# Antibody Mutations at the Surface of a Protein Adenylyltransferase

The target, a protein adenylyltransferase from the DPANN group: MEINKKRIIEELKGKKDELKERGVKRIGLFGSYVKENQNKNSDIDFLVEFENVSADNFFGVFFLLERLFNKKIDLIEIKNLRNELKNVLKEAQYVQI

The starting binder, an antibody Fv: VH: QVQLQQSGPRLVRPSQTLSLTCAISGDSISDEEDIWNWIRQSPSRGLEWLGYTNYDKSWKNDYAVSVKSRITVNPDTSRNQFTLQLNSVTPEDTALYYCARMNFLSFTEYWGQGTLVTVSS VL: QSALTQPASVSGSPGQSITISCTGTSSDPEGLRFVSWYQQHPDKAPKVLLYYVSRRQSGVSSRFSGSKSGNTASLTISGLQAEDQADYHCSSFTPKRRYVFGGGTKLTVL

Predicted complex (target, then binder):
């Protein structure tokens, strides 16, 4: 199955209700998939913003994404994003939930 | 940095309650990103997760099925610590007990020094 | 019985590579999900080496690597050193914040 930027964004939009149930305000794609230079071994990199972060919500979203794409997922909550990686905020393509 | 200091009795009689304390420094027990765990280790069963407490609007708990009927993990925010109570112990509860903090956003873990508890008459 | 199966022992010579396996049960509907690897020296608490199968904790040598295929995760230690002699544990972390550990593997460095 081919996974690319367009497919990832479409799948995220199709899961808005489930993401909202888990407290997600918005979720963004960044890294190699947003830049469209991924290979078959690339992790899919996500940024997430929650209304209220909790372990249940974080891991619920993490495992939802892992199941949805059947690939390794990197999920970073926006307020835990390191300063040296702040450029990721500009490169990400977001889906509002 | 974050440190976990364990305390409690090292000998407990069968049928009594095992009670251990984990004191936290360098972090707050009510930090919503932290999951506060008890794990034990014995030669026969290796590492065995027992349960956790975690603050998310309220205190949440879950316990391993093997001990669920006998265990309580309680936070104490005023002393910045959490406790393990394991009721009705038997010699099979003899183990090295650890408390551990897992931060679910950074995936860092800090473990206490361990407390060897012997259950014996 | 541990929910995750590891070999009881493995051995290797300095400079070589070794691999330690961690196999989940087929009856677990969640399978191996968030796999972590721990190193434990005598009289010390376990220390996290890898999380989420292959991510290294800060300060962990690139000689430690992880992978997963199907229901088996693997820890590989390359360039084996005397200091690597220790017990190694795997864990799986579930969506409900429960840990399951393997039985542990004693690594002997000749």
């Amino acid at each position: 199955m081919e996974i690319n930027k367009k497919r990832i964004i479409e799948e995220l939009k199709g899961k808005k209700d489930e993401l909202k149930e888990r407290g997600v305000k918005r979720i963004g794609l960044f890294g190699s998939y947003v830049k469209e230079n991924q290979n078959k071994n690339s992790d899919i990199d996500f940024l997430v913003e929650f209304e209220n972060v909790s372990a249940d919500n974080f891991f619920g979203v993490f495992f939802l994404l892992e199941r949805l794409f059947n690939k390794k997922i990197d999920l970073i909550e926006i307020k835990n994003l390191r300063n040296e990686l702040k450029n990721v905020l500009k490169e990400a393509q977001y889906v509002q939930i | 940095q974050v440190q976990l200091q364990q305390s409690g009795p090292r000998l407990v009689r069968p049928s009594q309650t095992l009670s251990l304390t984990c004191a936290i420094s360098g972090d707050s027990i009510s930090d919503e990103e932290d999951i506060w765990n008890w794990i034990r280790q014995s030669p026969s069963r290796g590492l065995e997760w027992l349960g956790y407490t975690n603050y998310d609007k309220s205190w949440k708990n879950d316990y391993a099925v093997s001990v669920k009927s006998r265990i309580t993990v309680n936070p104490d925010t005023s002393r910045n610590q959490f406790t393990l109570q394991l009721n009705s112990v038997t010699p099979e509860d003899t183990a090295l007990y650890y408390c551990a903090r897992m931060n679910f956003l950074s995936f860092t873990e800090y473990w206490g020094q361990g407390t060897l508890v012997t259950v014996s008459s | 019985q541990s929910a995750l199966t590891q070999p009881a022992s493995v051995s290797g010579s300095p400079g070589q590579s070794i691999t330690i396996s961690c196999t989940g049960t087929s009856s677990d509907p969640e399978g191996l999900r968030f796999v972590s690897w721990y190193q434990q020296h005598p009289d010390k608490a376990p220390k996290v080496l890898l999380y989420y199968v292959s991510r290294r904790q800060s300060g962990v040598s690139s000689r430690f690597s992880g992978s997963k295929s199907g229901n088996t995760a693997s820890l590989t230690i390359s360039g084996l050193q005397a200091e690597d002699q220790a017990d190694y544990h795997c864990s799986s972390f579930t969506p409900k914040r429960r840990y399951v550990f393997g039985g542990g593997t004693k690594l002997t460095v000749l």

The site centered on a target helix bearing Phe58, Phe59, Phe62 and Phe63. Ala55 and Asp56 lay at one end, Glu66 and Arg67 at the other, and Lys72, Ile73 and Asp74 alongside.

Numbering is sequential along each chain, and binder residues are marked heavy or light. All structures and outcomes were computed, and none was measured experimentally.

## Trial 1

Heavy Asp56→Phe with light Phe34→Ser was predicted to bind far worse than the starting design. Heavy Asp56 had rested against target Ser54, and light Phe34 among target Phe59, Phe62 and Phe63. The variant could not be placed reliably, so its contacts were unknown. Removing a ring from the aromatic cluster was a plausible cause, but neither mutation was tested alone.

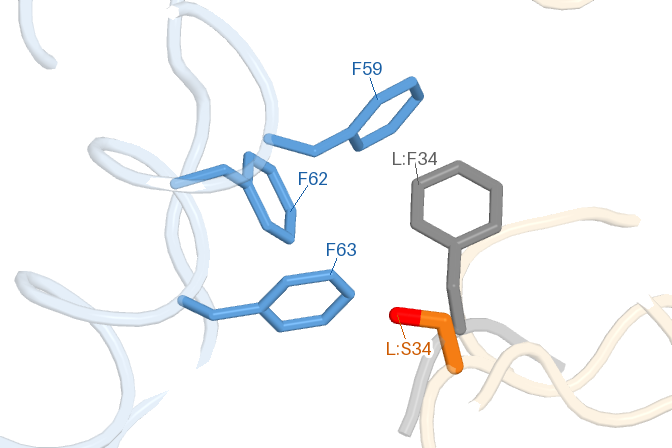
Light Phe34→Ser laid onto the earlier pose, with the old side chain gray, the new one orange, and target Phe59, Phe62 and Phe63 blue. In every panel, a dashed line is a polar contact in that particular model; the text goes by what most predictions agree on, which may be fewer bonds.

## Trial 2

With heavy Asp56→Gln and heavy Phe107→Glu, predicted affinity fell sharply. The original residues had contacted target Ser54 and the Phe58–Phe59 pair, respectively, and no dependable binding geometry emerged for the variant. Burying a carboxylate against hydrophobic rings is costly, although the change at heavy 56 may also have contributed.

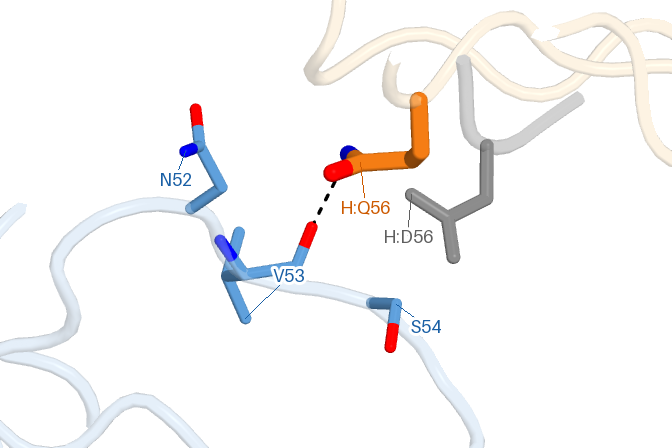
Heavy Asp56→Gln near target Asn52, Val53 and Ser54.

## Trial 3

Light Arg33→Lys left predicted affinity about the same and was not kept. Like arginine, lysine lay against target Phe63 and formed a salt bridge with target Glu66, suggesting that either long, positive side chain suited the position. Light Phe34 lost contact with target Phe59 at no evident cost.

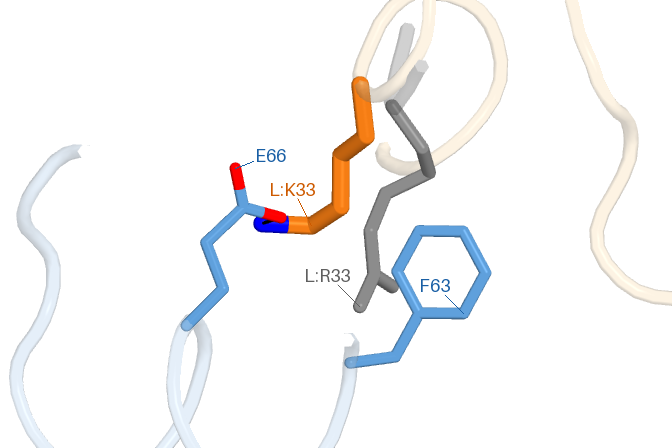
Light Arg33→Lys with target Phe63 and Glu66.

## Trial 4

Heavy Ile35→Phe gave a poorer predicted binder, so the starting design remained the current lead. The ring pressed against target Ala55, which isoleucine had only grazed, but heavy Asp56 lost its packing against target Ser54. The added bulk may have gained contact at a neighbor's expense.

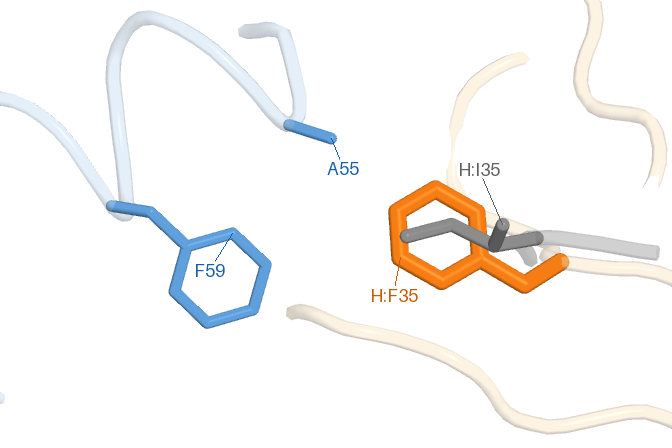
Heavy Ile35→Phe with target Ala55 and Phe59.

## Trial 5

Heavy Lys57→Leu and light Pro95→Glu were together predicted to stabilize the complex, and both entered the current lead. Heavy Leu57 gave up the lysine's contact with target Asn52. Light Glu95 kept the proline's contact with target Phe63 and also reached Gly60.

Elsewhere, light Arg33 gained packing against target Glu66, while light Phe34 parted from target Phe59. A glutamate may have suited the nearby target Arg22 and Arg67, but the gain could not be assigned to either mutation.

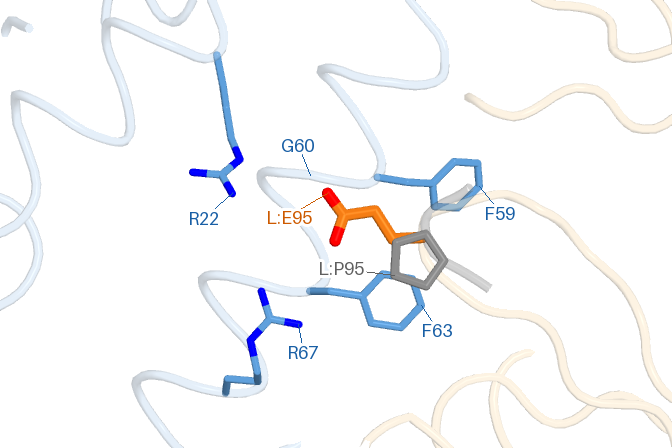
Light Pro95→Glu among target Arg22, Phe59, Gly60, Phe63 and Arg67.

## Trial 6

Light Glu30→Asp was predicted to bind about as well as the current lead and was not adopted. Glutamate had made no lasting target contact, and aspartate merely brushed target Arg67, so little changed at the interface.

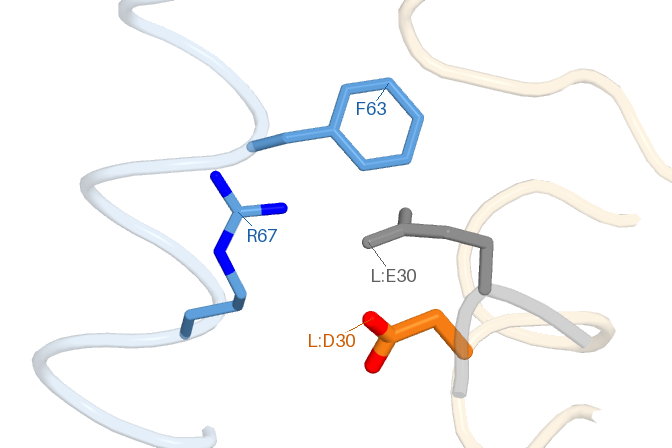
Light Glu30→Asp near target Phe63 and Arg67.

## Trial 7

The variant with heavy Leu57→Trp and light Glu30→Tyr was expected to be a much weaker binder. Neither original residue had engaged the target consistently. The tryptophan skimmed target Asn52 and the tyrosine leaned on target Arg67, while light Arg97 lost its packing against target Asp56. These modest shifts did not explain so large a decline.

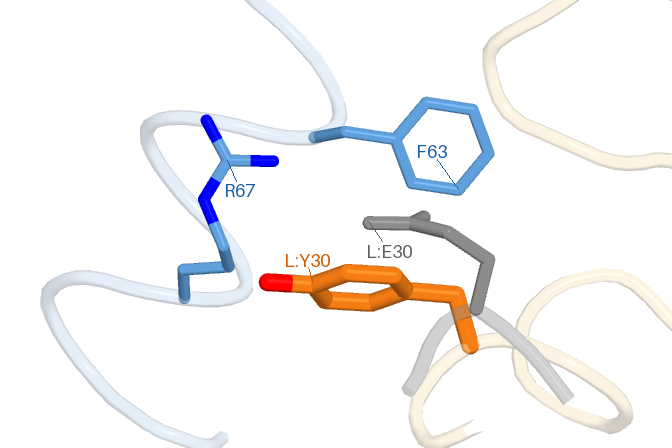
Light Glu30→Tyr with target Phe63 and Arg67.

## Trial 8

Light Ser54→Asp made no appreciable difference to predicted binding, and the current lead stood. A hydrogen bond to target Lys72 became a salt bridge. Charged groups pay to shed water, which may have offset the added attraction.

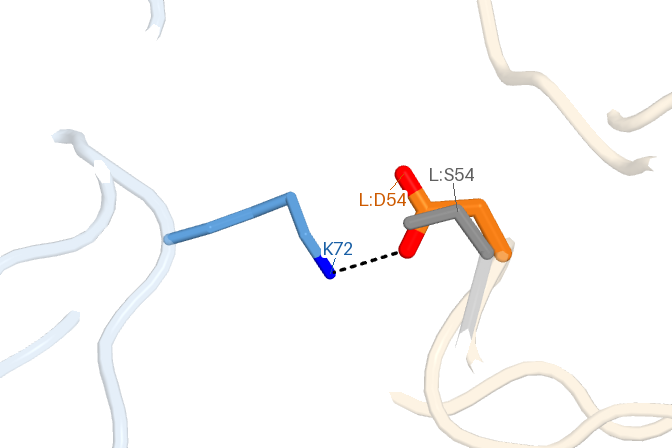
Light Ser54→Asp beside target Lys72.

## Trial 9

Light Tyr52→Gln was predicted to destabilize the complex greatly. Tyrosine had packed against target Phe62, Glu66 and Lys72, with hydrogen bonds to Glu66, to the Ile73 backbone and, through its own backbone, to Lys72. Glutamine made only glancing contact along target Lys72 to Leu75.

Light Arg55 also lost interactions with target Asp43, Ile73 and Asp74, and new packing by heavy Leu105 and light Phe34 did not compensate. This single mutation suggested that the tyrosine anchored that side of the interface.

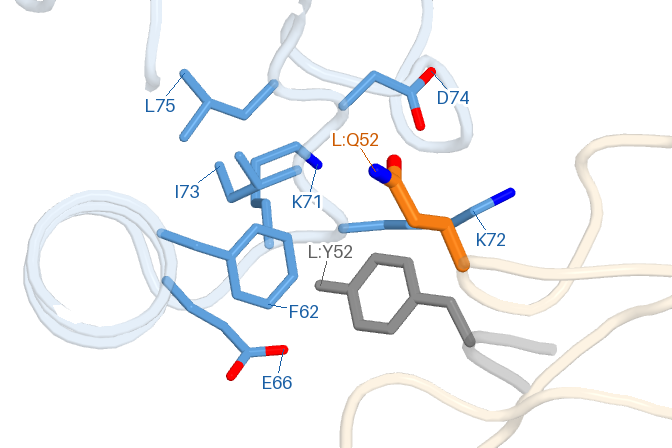
Light Tyr52→Gln with target Phe62, Glu66 and Lys71 through Leu75.

## Trial 10

Heavy Glu32→Asp with heavy Ile35→Leu produced a far poorer predicted binder. The shorter acid lost a marginal contact with target Val53, and leucine scarcely reached target Ala55, against which isoleucine had packed in the current lead. Packing also vanished between heavy Phe104 and target Val53, and between light Arg33 and target Glu66. Length or branching apparently mattered even with the chemistry conserved.

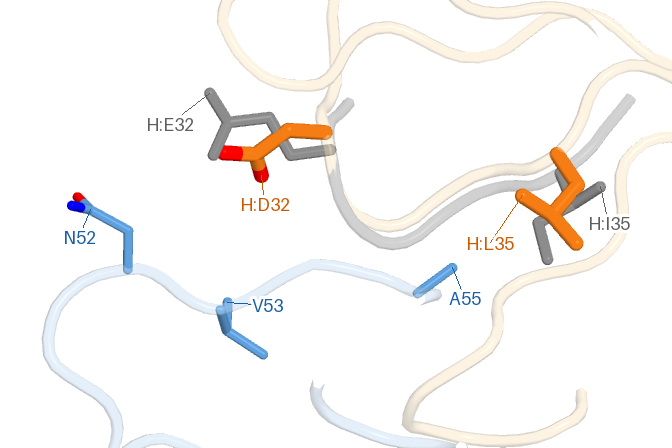
Heavy Glu32→Asp and Ile35→Leu near target Asn52, Val53 and Ala55.

## Trial 11

After heavy Met102→Tyr and heavy Phe104→Thr, predicted affinity fell steeply. Methionine had contacted target Phe59, while phenylalanine had spanned target Val53, Ser54, Ala55, Phe58 and Phe59. The variant's placement was too uncertain to assign new contacts. Threonine was probably too small to cover that surface, and tyrosine may have crowded it, but their effects were not separated.

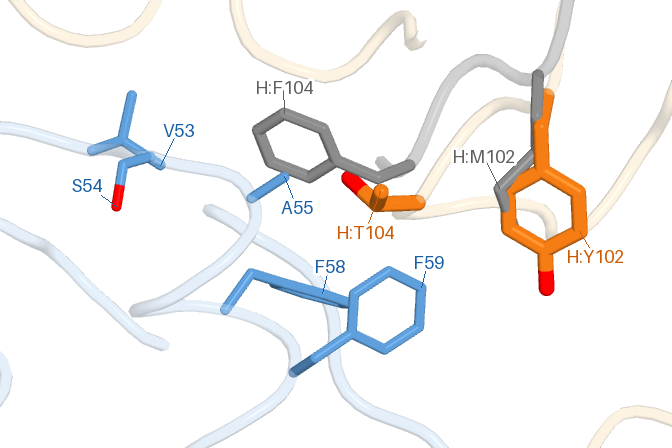
Heavy Met102→Tyr and Phe104→Thr with target Val53, Ser54, Ala55, Phe58 and Phe59.

## Trial 12

Light Thr94→Val plus light Glu95→Gln was predicted to bind much worse. Threonine had just reached target Phe63, and glutamate had lain against target Gly60 and Phe63. Neither replacement maintained contact, and light Arg97 lost packing against target Asp56 and Phe59. Removing the hydroxyl, the charge or both may have shifted this loop.

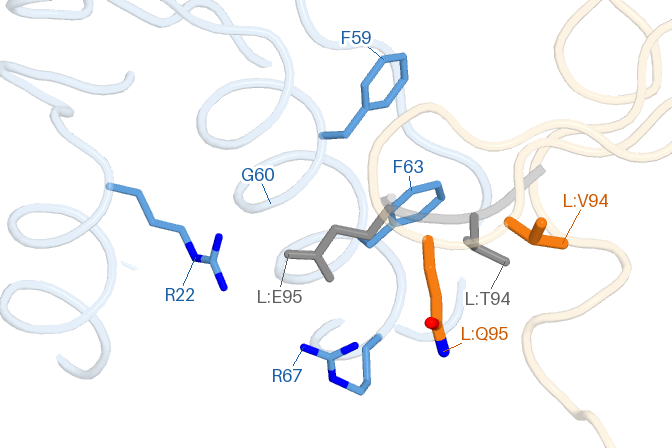
Light Thr94→Val and Glu95→Gln near target Arg22, Phe59, Gly60, Phe63 and Arg67.

## Trial 13

With light Arg97→Leu, predicted affinity rose, and the variant became the current lead. Leucine retained contact with target Ala55 and Phe59 but gave up the arginine's packing and salt bridge with target Asp56. Light Glu30 gained packing against target Arg67, while light Arg55 lost packing against target Asp74. A compact nonpolar side chain probably suited the hydrophobic patch well enough to outweigh the lost ion pair.

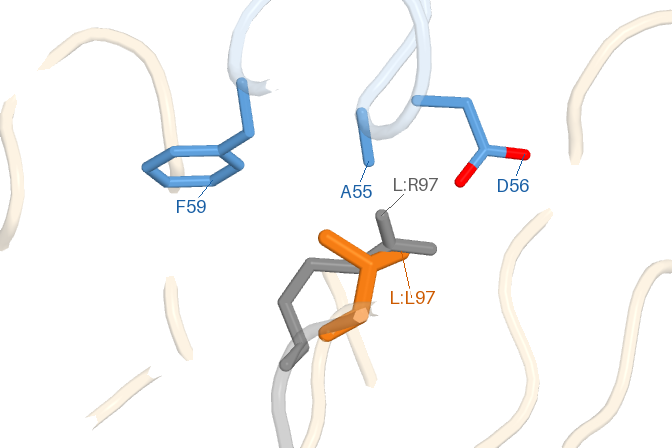
Light Arg97→Leu with target Ala55, Asp56 and Phe59.

## Trial 14

Combining light Glu30→Asp and light Phe93→Ile gave what was expected to be a weaker binder. Aspartate preserved the salt bridge to target Arg67, though not the packing. Isoleucine still met target Phe59, as the ring had, but light Phe34 lost target Phe63. The smaller side chain may have supported the aromatic cluster less well, although this pair alone could not establish that.

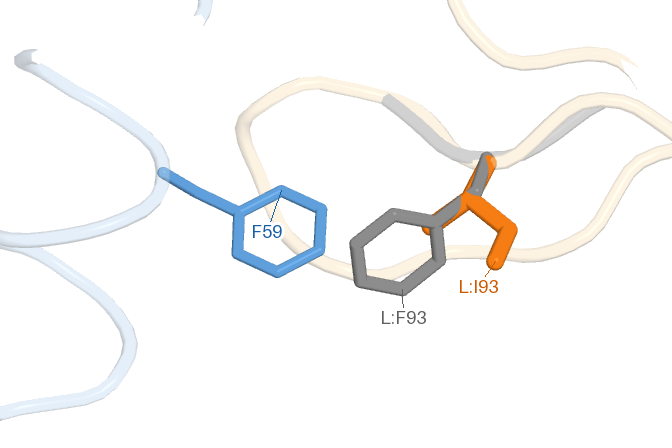
Light Phe93→Ile beside target Phe59.

## Trial 15

Light Glu30→Asp alone left predicted affinity essentially unchanged and was not retained. The packing and salt bridge with target Arg67 dwindled to a faint contact, so they seemed to contribute little. This pointed to light Phe93→Ile as the likelier cause of the preceding decline.

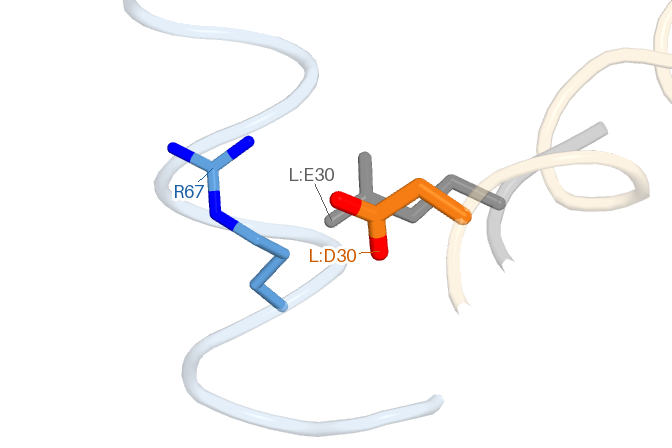
Light Glu30→Asp beside target Arg67.

## Trial 16

Light Tyr52→Phe with light Arg55→Lys was predicted to destabilize the complex severely. Phenylalanine kept only the contact with target Phe62, losing the tyrosine's hydrogen bonds. Lysine retained the salt bridge to target Asp74 but lost the arginine's links to Asp43 and the Ile73 backbone.

Packing shifted farther away too, with heavy Ile35 and Met102 among the residues losing contacts. The hydroxyl, the guanidinium group or both probably helped set the binding geometry.

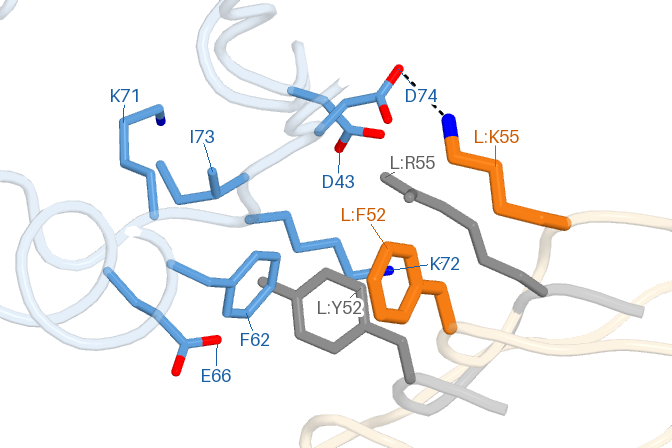
Light Tyr52→Phe and Arg55→Lys with target Asp43, Phe62, Glu66 and Lys71 through Asp74.

## What this target wants from a binder

The best design came from trial 13 and carried heavy Lys57→Leu, light Pro95→Glu and light Arg97→Leu. It was predicted to bind far better than the start. In its confidently modelled interface, light Glu95 formed salt bridges with target Arg22 and Arg67.

Final sequence: VH: QVQLQQSGPRLVRPSQTLSLTCAISGDSISDEEDIWNWIRQSPSRGLEWLGYTNYDLSWKNDYAVSVKSRITVNPDTSRNQFTLQLNSVTPEDTALYYCARMNFLSFTEYWGQGTLVTVSS VL: QSALTQPASVSGSPGQSITISCTGTSSDPEGLRFVSWYQQHPDKAPKVLLYYVSRRQSGVSSRFSGSKSGNTASLTISGLQAEDQADYHCSSFTEKLRYVFGGGTKLTVL

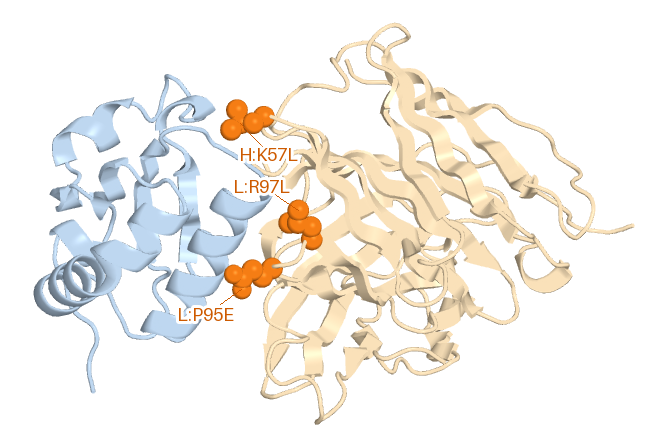
The final complex, with the target pale blue, the binder pale orange and side chains that differ from the start as orange spheres.

The predictions favored aromatic and hydrophobic cover for the target's phenylalanine-rich helix, supplied by heavy Met102, Phe104 and Phe107 and light Phe34 and Phe93, although the evidence for each came from paired mutations. Near target Ala55, they favored isoleucine at heavy 35 and leucine over arginine at light 97.

Around that core, they favored light Tyr52 for its ring and hydrogen bonds, with light Arg55 reaching target Asp43 and Asp74. Glutamate appeared to suit light 95, though it was never tested alone. There was room for Arg or Lys at light 33, Glu or Asp at light 30, and Ser or Asp at light 54.

The predictions argued against smaller or charged replacements for the core rings, and every variant that added an aromatic at heavy 35, 56 or 57 or light 30 fared worse. An extra salt bridge did not by itself raise predicted affinity, and conservative substitutions were not reliably harmless.